# Designing an antibody Fv against FAD-binding protein C1783.01

Our target is the uncharacterized FAD-binding protein C1783.01 from Schizosaccharomyces pombe: YGIFAAPILDVRVLTNPGAVKRTYNLCLDISKYPLLEGKDWKIGGSFGIMPPNSDAEVLHLAHLLKIPQHELYVTKVLRTNGGRWPTIWGEDKPRCLYTSLYHIFKWCSDFISKPPTKSLIRLLAEHTLNPVEKSVLLALSDFRQDESYCRICTQSCVTLPDILEAFPSCHPPVDHLISALPQLMPRWYSISNDPSLANKRLEMAFTVQEYHSPNGQSRTGICTGFLEDLALAFLKARHDGSLANKKFTVPMFRGVQQNPFAK

Our starting Fv, with heavy (H:) and light (L:) chains each numbered sequentially, is: VH: EVQLVQSGAEVKKPGESLRISCKGSGYTFTEYYMHWVRQAPGQGLEWMGGISPNSGGTGYNQKFKGRVTISADKSISTAYLQWSSLKASDTAMYYCARGYDLGYEQSWFDPWGQGTLVTVSS VL: AIQLTQSPSSLSASVGDRVTITCSATQSLSYMHWYLQKPGQSPQLLIYLGSDRASGVPDRFSGSGSGTDFTLKISRVEAEDVGVYYCMQSLQYPWTFGQGTKVEIK

Predicted complex (target, then binder):
């Protein structure tokens, strides 16, 4: 199934006074979600959300890669080798994609939620002109030892943009970079109501995931940060009476719940 | 018209218990948080804590945790602030306030109750 | 906890004067909320979400600022504006108020 843009019908703040973590309830309109005959929504079932990277993060990465802003939106033809490019489970055949660098960075590439892999760091090292910077990147990518990589990249929550800022002589080819980046993966959520009894409305709760960057700045998880930004904008628009002028949707798809007794 | 009406002034001795009330009208009580704010004589405002009337979930300023209990009865649209053992330092004006909560950093109070003066003296 | 410091602590103004009250926070905020407590009354909302006026609040009241520094302005003070003004933050529990600014009208 393709990704469905589910309209947000309601947002409730579930965070109690004094709580350390922020929690929200979303009510989504799934009345137009395409279902196969005999496959209906089930209470306790799951669904996936495809969280995009923020525009600010995409533009920042493009700046660090020295991609002119107008070139970011140019439609390109990309050939996939199957299974590596943005597909929703089951697409494994090579094909041509007609897309832009903006859409790839926005929807397809995970350059924020995970530290760069050693193989990605080696690609960066191969395209670094300064010998001192190159030697540091080669040391980080050394498969024979993990101490430096774990301490610097994993434990400090380092991202690709952080490395590009720290190593200004690093200029990787964008097409090689895209091939080396992990694909953005969906985040899975439980359905908290029975949508068949609730006029095809799906309810879910989420807690905002927070962590700190190497600079000590507070950052949110990609999916829960995206959902919170939508929730805050929805709540403000409803308070201001501007809700009808705005469109709030969550890109989602139905999960398949495996029955453990079906054997 | 949205109104918060608090119970009348109280004069108590140290060690006594007390429960004061705040009744909301003119709005759906369970759709808004209720907060309690203290003002000692001649002093500023201190947030004491709040409650979600719908869920019963509460939170407290650490300064007052264990000293007071906040509760609500949604069937009569009323919130409560309760002490099990008053101290002379509890002498203050106590306000309830309806909380708008539109998410992270988007919360404020409107309206406030008229206040309940609590005097604790030997 | 986030501490809010108002300046000045008190002031005396004539009707028609411009009054400026500042609120400085120990942490960066997106929004400040402002309340007025008139003599013998409970606090009332003036400004929420930094610059939005509460219902019935005259347009002579305005709020501005970001980061750690926020400002409430009264463009032309009137006799009814007497009282103590408080800023409040709702970024981090416990929510906190400034110490207050007493405004007197000559």
């Amino acid at each position: 199934y393709g990704i469905f843009a589910a309209p947000i019908l309601d947002v409730r703040v579930l965070t109690n006074p004094g709580a350390v973590k922020r929690t929200y309830n979303l009510c989504l309109d799934i009345s137009k979600y395409p279902l196969l005959e005999g496959k209906d929504w089930k209470i306790g079932g799951s669904f996936g959300i495809m969280p995009p990277n923020s525009d600010a993060e995409v533009l920042h990465l493009a700046h660090l890669l020295k991609i002119p802003q107008h070139e970011l939106y140019v439609t390109k033809v990309l050939r996939t080798n199957g299974g590596r490019w943005p597909t929703i489970w089951g697409e494994d055949k090579p094909r041509c994609l007609y897309t832009s660098l903006y859409h790839i960075f926005k929807w397809c590439s995970d350059f924020i939620s995970k530290p760069p892999t050693k193989s990605l760091i080696r690609l960066l090292a191969e395209h670094t002109l300064n010998p001192v910077e190159k030697s540091v990147l080669l040391a980080l990518s050394d498969f024979r030892q993990d101490e430096s990589y774990c301490r610097i990249c994993t434990q400090s929550c380092v991202t690709l943009p952080d490395i590009l800022e720290a190593f200004p002589s690093c200029h990787p080819p964008v097409d090689h970079l895209i091939s080396a980046l992990p694909q953005l993966m969906p985040r899975w959520y439980s359905i908290s109501n029975d949508p068949s009894l609730a006029n095809k409305r799906l309810e879910m709760a989420f807690t905002v995931q927070e962590y700190h960057s190497p600079n000590g700045q507070s950052r949110t998880g990609i999916c829960t940060g995206f959902l919170e930004d939508l929730a805050l904008a929805f709540l403000k628009a409803r308070h201001d009476g501007s809700l009808a002028n705005k469109k709030f949707t969550v890109p989602m798809f139905r999960g398949v719940q495996q029955n453990p007794f079906a054997k | 018209e949205v109104q918060l009406v608090q119970s009348g002034a109280e004069v108590k001795k140290p060690g006594e218990s007390l429960r004061i009330s705040c009744k909301g009208s003119g709005y759906t009580f369970t759709e808004y948080y209720m907060h309690w704010v203290r003002q000692a004589p001649g002093q500023g405002l201190e947030w004491m804590g709040g409650i979600s009337p719908n869920s019963g979930g509460t939170g407290y300023n650490q300064k007052f945790k264990g000293r007071v209990t906040i509760s609500a009865d949604k069937s009569i649209s009323t919130a409560y602030l309760q002490w099990s053992s008053l101290k002379a330092s509890d002498t203050a004006m106590y306000y309830c306030a309806r909380g708008y909560d539109l998410g992270y950093e988007q919360s404020w109070f409107d309206p406030w109750g008229q206040g309940t003066l609590v005097t604790v003296s030997s | 906890a986030i501490q809010l410091t108002q300046s000045p602590s008190s002031l005396s103004a004539s009707v028609g004067d411009r009054v400026t009250i500042t609120c400085s926070a120990t942490q960066s905020l997106s929004y400040m909320h402002w309340y007025l407590q008139k003599p013998g009354q409970s606090p009332q909302l003036l400004i929420y979400l930094g610059s939005d006026r509460a219902s019935g609040v005259p347009d002579r009241f305005s709020g501005s600022g970001s980061g750690t520094d926020f400002t409430l302005k009264i463009s032309r003070v009137e006799a009814e504006d007497v009282g103590v003004y408080y800023c409040m933050q709702s970024l981090q529990y416990p929510w906190t108020f400034g110490q207050g600014t007493k405004v007197e009208i000559k």

Every structure and binding outcome here is a prediction, with no measured affinity behind it.

## Candidate 1: H:G99->S and H:Y104->R

We begin in CDR-H3. H:G99 has no stable target contact, while H:Y104 rests against target R22 and L232 and makes a backbone hydrogen bond to target Y24.

Predicted binding is about the same, so we keep the parent sequence, our best so far. The arginine retains the backbone bond and forms a salt bridge with target E228, but sits beside the positive target R22. H:G59 also loses its backbone hydrogen bond with target P17. Perhaps gains and costs cancel.

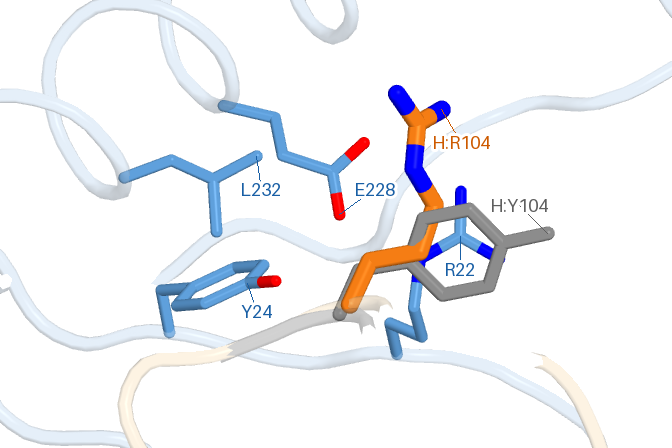
H:Y104->R is shown with the old side chain gray, the new one orange, and target R22, Y24, E228 and L232 blue. In every panel, a dashed line is a polar contact in that particular model; the description keeps to bonds found in a majority of the models.

## Candidate 2: H:G99->S and H:D101->L

Now we pair the same serine with a leucine at H:D101, which only grazes target V13.

This candidate is predicted to bind far worse and is dropped. No reliable pose emerges, so contacts cannot tell us why. The loop may need a polar residue at H:101.

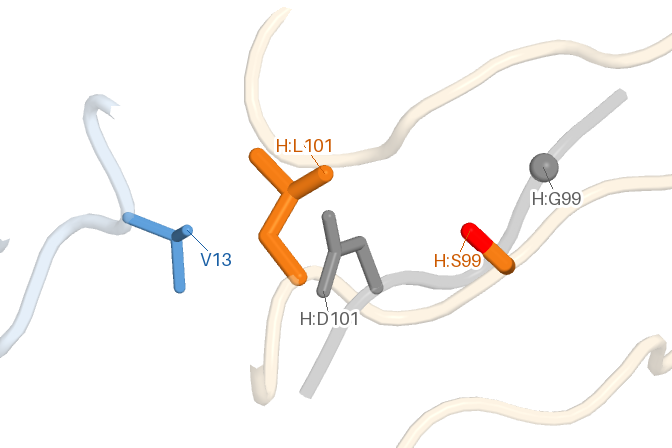
H:D101->L and H:G99->S appear with target V13.

## Candidate 3: H:G99->S and H:L102->M

The serine's next partner replaces H:L102, a CDR-H3 residue nestled against target L235 and H239.

Binding is predicted to be far worse, and the parent sequence stays. We have no trustworthy pose, but branched leucine may fit this helical surface better than flexible methionine, although that substitution is not tested alone.

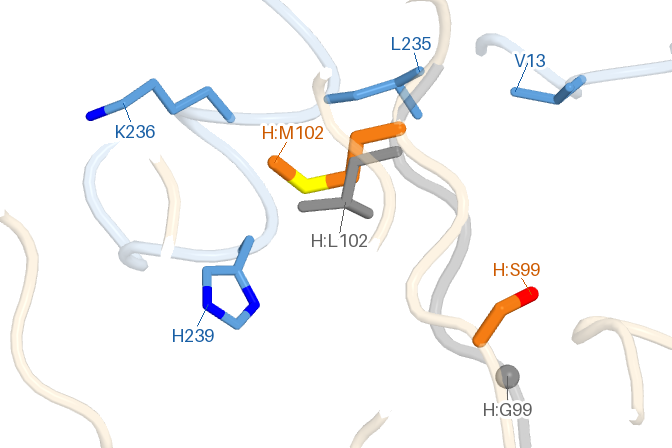
H:L102->M and H:G99->S appear with target V13, L235, K236 and H239.

## Candidate 4: H:G99->S and L:L91->Y

Here the serine comes with a tyrosine in CDR-L3. Neither old residue touches the target consistently.

The pair is predicted to bind better, and both enter the parent sequence. Neither new residue makes a lasting contact, though an unfavorable approach between L:D52 and target D240, both acidic, disappears. The contacts explain little; a change in how the loops sit is one possibility.

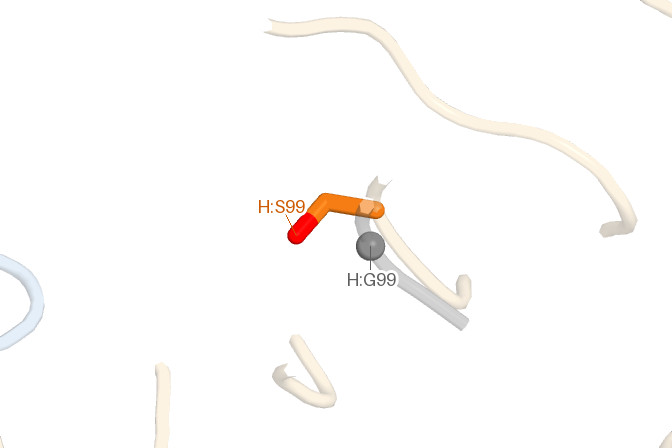
H:G99->S is shown with no target residue close enough to draw.

## Candidate 5: H:E105->G and L:Y91->L

Next we remove a CDR-H3 glutamate and restore the light-chain leucine. Neither outgoing residue has a steady partner on the target.

The candidate is predicted to bind worse, though with some doubt, and we leave it behind. Its pose is uncertain. Glycine might loosen the loop, or the tyrosine might be missed.

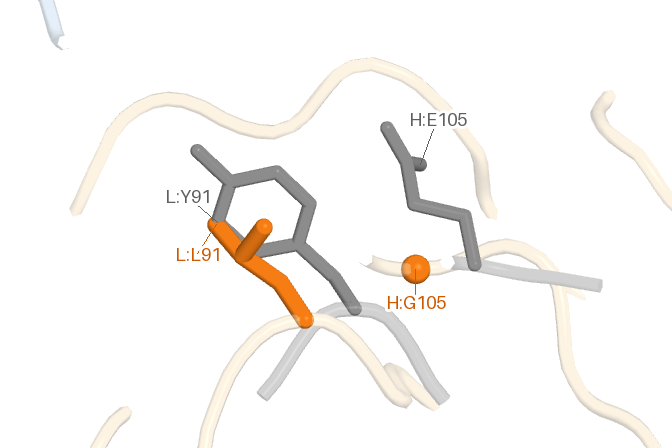
H:E105->G and L:Y91->L are shown with no target residue in drawing range.

## Candidate 6: H:Y104->R, H:S107->N and L:Q27->R

We return to H:Y104, still against target R22 and L232 and bonded to target Y24. H:S107 in CDR-H3 and L:Q27 in CDR-L1 have no regular contacts.

Together these are predicted to bind better, so all three carry forward. H:R104 bridges to target E228 and keeps the tyrosine's contacts, this time including L232. H:N107 makes no stable contact, and L:R27 brushes target S218. Elsewhere, H:D101 settles against target V13, while H:Y33 loses a hydrogen bond to that residue's backbone and H:H35 leaves target P17.

Arginine plausibly suits this site by offering both a charged tip and a long stem for packing. But remember that candidate 1 carries it without a gain, so we cannot credit it alone.

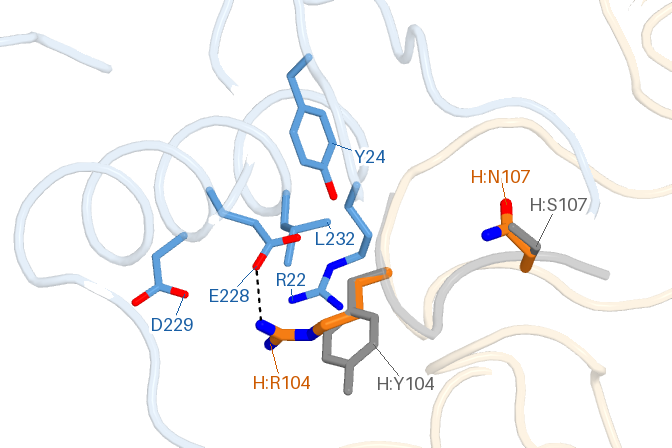
H:Y104->R and H:S107->N appear with target R22, Y24, E228, D229 and L232.

## Candidate 7: L:Y93->M

Now consider a single substitution in CDR-L3, where L:Y93 lies across target P17 and G18.

With methionine, the Fv is predicted to bind far worse, so tyrosine stays. Methionine reaches target P17 but not G18, and H:R104 loses its backbone bond to target Y24. A new hydrogen bond from H:Y100 to target H239 does not compensate. A flat ring probably covers this proline-glycine stretch in a way a thin chain cannot.

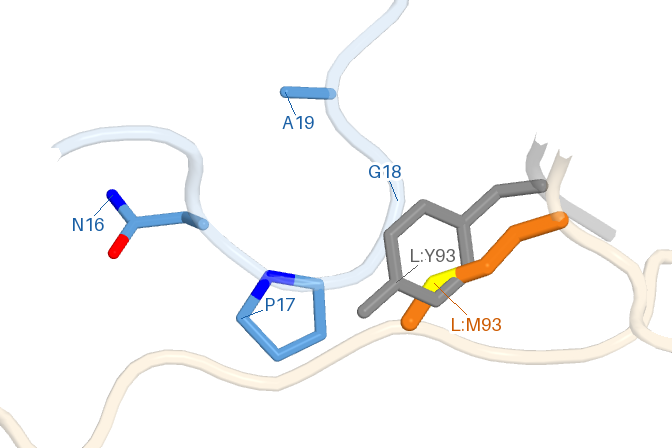
L:Y93->M appears with target N16, P17, G18 and A19.

## Candidate 8: H:S52->N and H:Y100->H

H:S52 in CDR-H2 just reaches target P17, and H:Y100 in CDR-H3 leans on target H239.

The prediction is for far worse binding, and neither substitution is kept. There is no dependable pose. Asparagine might crowd the target loop around P17, but this pair cannot separate that from the histidine's effect.

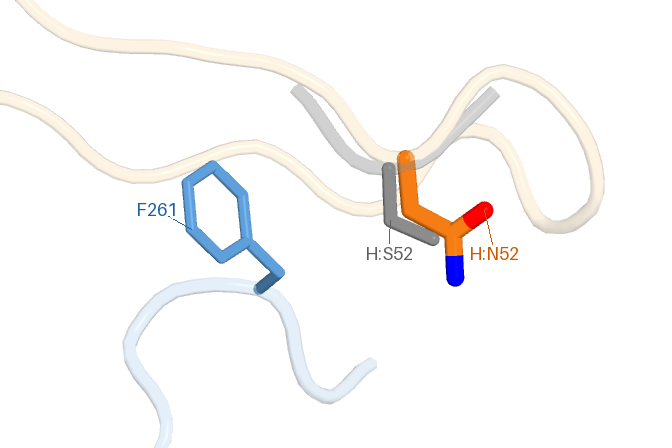
H:S52->N appears with target F261, the old binder laid onto the new pose.

## Candidate 9: H:S99->T, H:Y100->H and L:R27->Q

Histidine again replaces the tyrosine beside target H239. We also change H:S99, which has no steady contact, and L:R27, which skims target S218.

This trio is predicted to bind far worse, leaving the parent sequence in place. Without a reliable pose, the cause stays open. Threonine branches close to the backbone and might distort the base of CDR-H3.

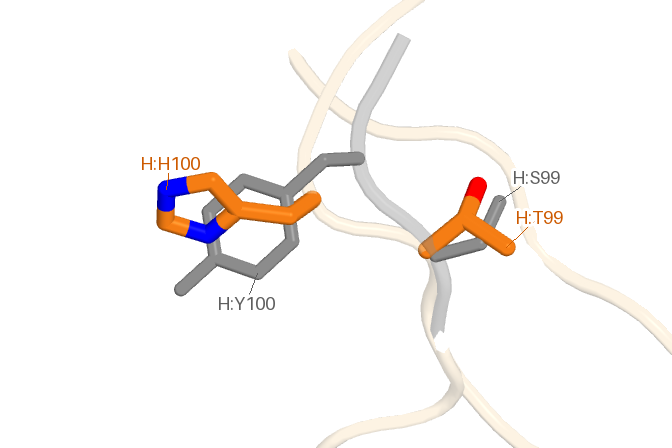
H:Y100->H and H:S99->T are shown with the old binder laid onto the new pose and no target residue near enough to draw.

## Candidate 10: H:Y33->N, H:G57->Y, H:R104->Y and H:W108->N

These span all three heavy-chain CDRs. H:Y33 hydrogen-bonds to the backbone of target T15, and H:G57 grazes target N16 and P17. H:R104 engages target R22, Y24, E228 and L232, while H:W108 presses against target H239.

The combination is predicted to bind far worse and is discarded. No convincing pose remains. Removing two contacting aromatics and a salt bridge, while adding bulk beside the target loop, likely disrupts too much, though we cannot divide the blame.

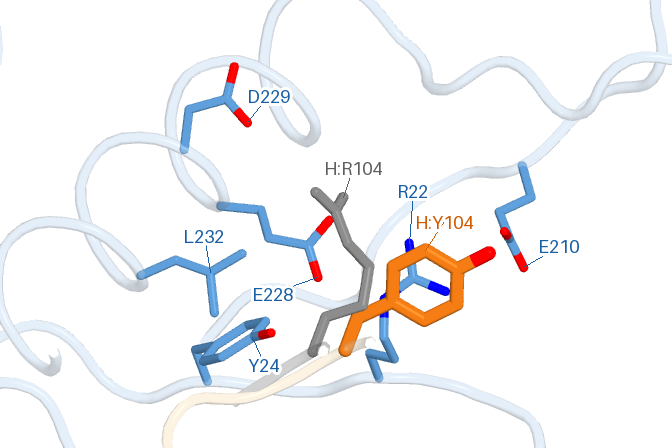
H:R104->Y appears with target R22, Y24, E210, E228, D229 and L232.

## Candidate 11: H:Y100->H and H:D101->Q

Here we change two neighbors: H:Y100, against target H239, and H:D101, against target V13.

Predicted binding hardly moves, and the parent sequence stands. Both new side chains keep those contacts. Histidine thus seems tolerable at H:100, which shifts suspicion toward its companions in candidates 8 and 9.

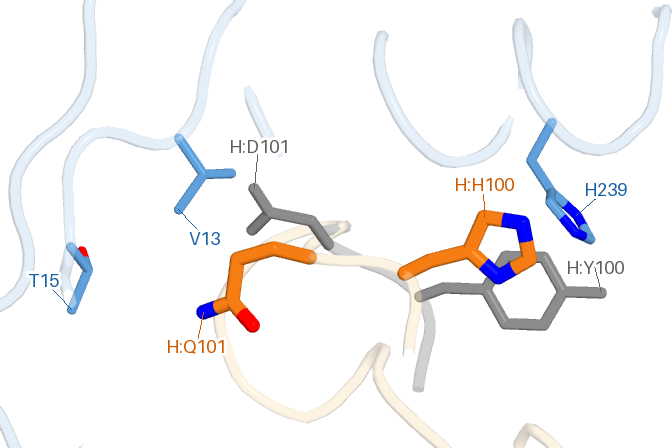
H:D101->Q and H:Y100->H appear with target V13, T15 and H239.

## Candidate 12: H:Y100->H, H:D101->N, L:R27->Q and L:A54->E

We revisit those neighbors of target H239 and V13, together with L:R27, lightly touching target S218, and L:A54, a CDR-L2 residue without stable contacts.

This set is predicted to bind slightly better and becomes the parent sequence. H:N101 still rests on target V13, H:H100 only grazes target H239, L:Q27 brushes target S218, and L:E54 finds no steady partner. These contacts do not account for the small gain.

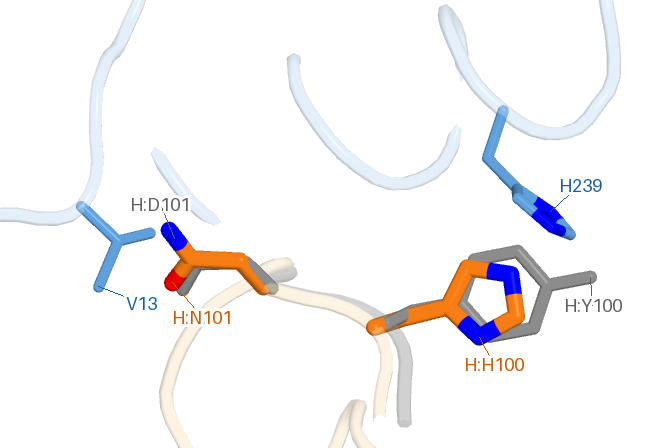
H:D101->N and H:Y100->H appear with target V13 and H239.

## Candidate 13: L:S28->W and L:E54->A

We put tryptophan into CDR-L1 and return alanine to CDR-L2. Neither old residue contacts the target consistently.

The result is predicted to bind about as well as the parent sequence, which we retain. Tryptophan only skims target Q217, probably burying too little surface to matter, and alanine gains no contact.

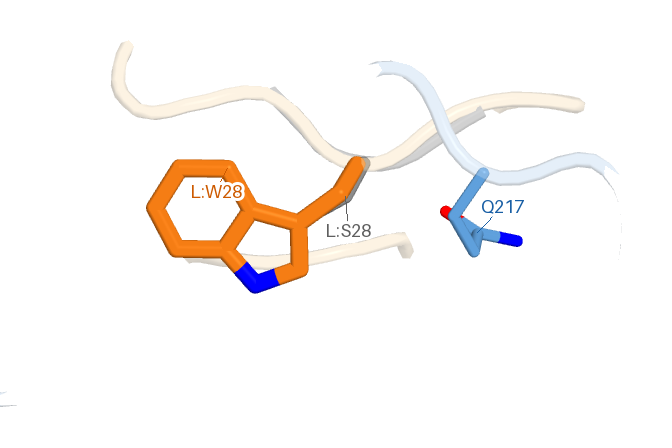
L:S28->W appears with target Q217.

## Candidate 14: H:W108->Y

What happens if we exchange one aromatic for another where CDR-H3's H:W108 lies against target H239?

The tyrosine version is predicted to bind worse, so we keep tryptophan. Packing on target H239 gives way to a hydrogen bond. H:N101 gains a bond to the backbone of target V13 and L:Y31 meets target K236, but H:G59 loses its bond with target P17 and H:L102 leaves target L235. The larger ring may seat the whole interface in a way that extra hydrogen bonds cannot replace.

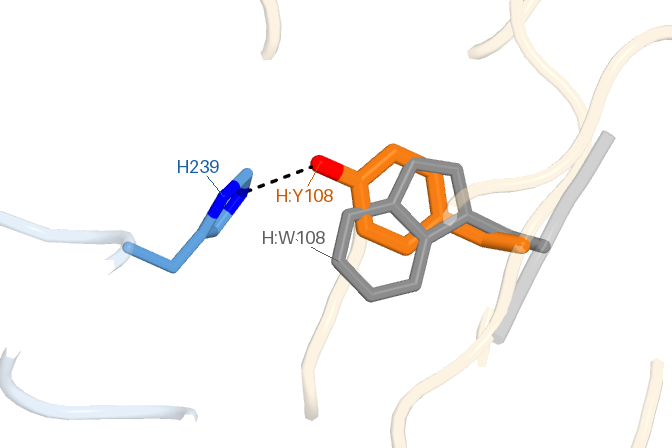
H:W108->Y appears with target H239.

## Candidate 15: H:Q62->Y and L:E54->F

Aromatics now replace a heavy-chain framework glutamine and the CDR-L2 glutamate, neither of which has a steady target contact.

Predicted binding is essentially unchanged, and the parent sequence stays. Neither ring engages the target, which may be why. Elsewhere, L:Y31 meets target K236, L:D52 nears the like-charged target D240, and H:L102 loses target L235.

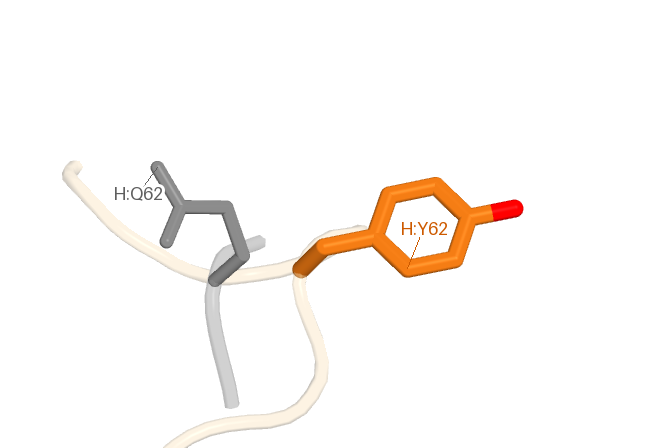
H:Q62->Y is shown with no target residue close enough to draw.

## The resulting design and what the predictions favor

Our best design is candidate 12, predicted to bind far better than the start, with a confidently modelled interface. It carries H:G99->S, H:Y100->H, H:D101->N, H:Y104->R, H:S107->N, L:A54->E and L:L91->Y.

Its sequence is: VH: EVQLVQSGAEVKKPGESLRISCKGSGYTFTEYYMHWVRQAPGQGLEWMGGISPNSGGTGYNQKFKGRVTISADKSISTAYLQWSSLKASDTAMYYCARSHNLGREQNWFDPWGQGTLVTVSS VL: AIQLTQSPSSLSASVGDRVTITCSATQSLSYMHWYLQKPGQSPQLLIYLGSDRESGVPDRFSGSGSGTDFTLKISRVEAEDVGVYYCMQSYQYPWTFGQGTKVEIK

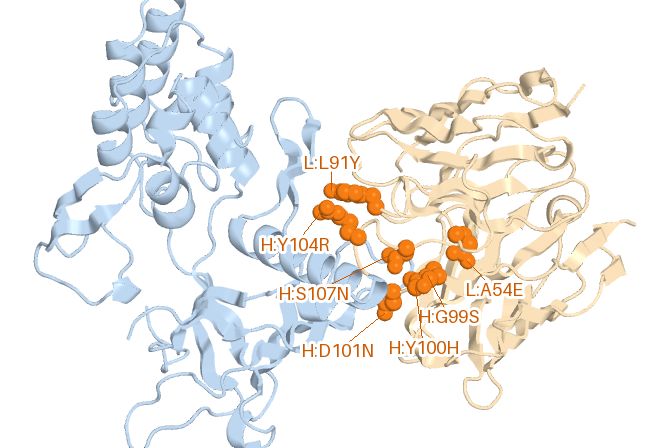
The whole final complex shows the target in pale blue, the binder in pale orange, and side chains that differ from the start as orange spheres.

So what does this target want? Around its T15 to G18 loop, the predictions favor aromatic cover from L:Y93, the clearest single-position result. In the final model, H:Y33, H:S55 and H:G59 add hydrogen bonds to target T15, N16 and P17, respectively.

Along the target's helical surface, they favor tryptophan at H:108 against H239 and, less certainly, leucine at H:102 against L235 and H239. H:Q106 and L:L49 cover target L232 and K236. Arginine at H:104 pairs with target E228, and tyrosine at L:91 ends up hydrogen-bonded to target E210, although both improve predicted binding only in combinations here. Beside target V13, H:101 accepts polar D, N or Q.

The predictions argue against shrinking L:Y93 or H:W108 and, more tentatively, against leucine at H:101, asparagine at H:52 and threonine at H:99. Aromatics added at L:28, L:54 or H:62 bring no predicted benefit.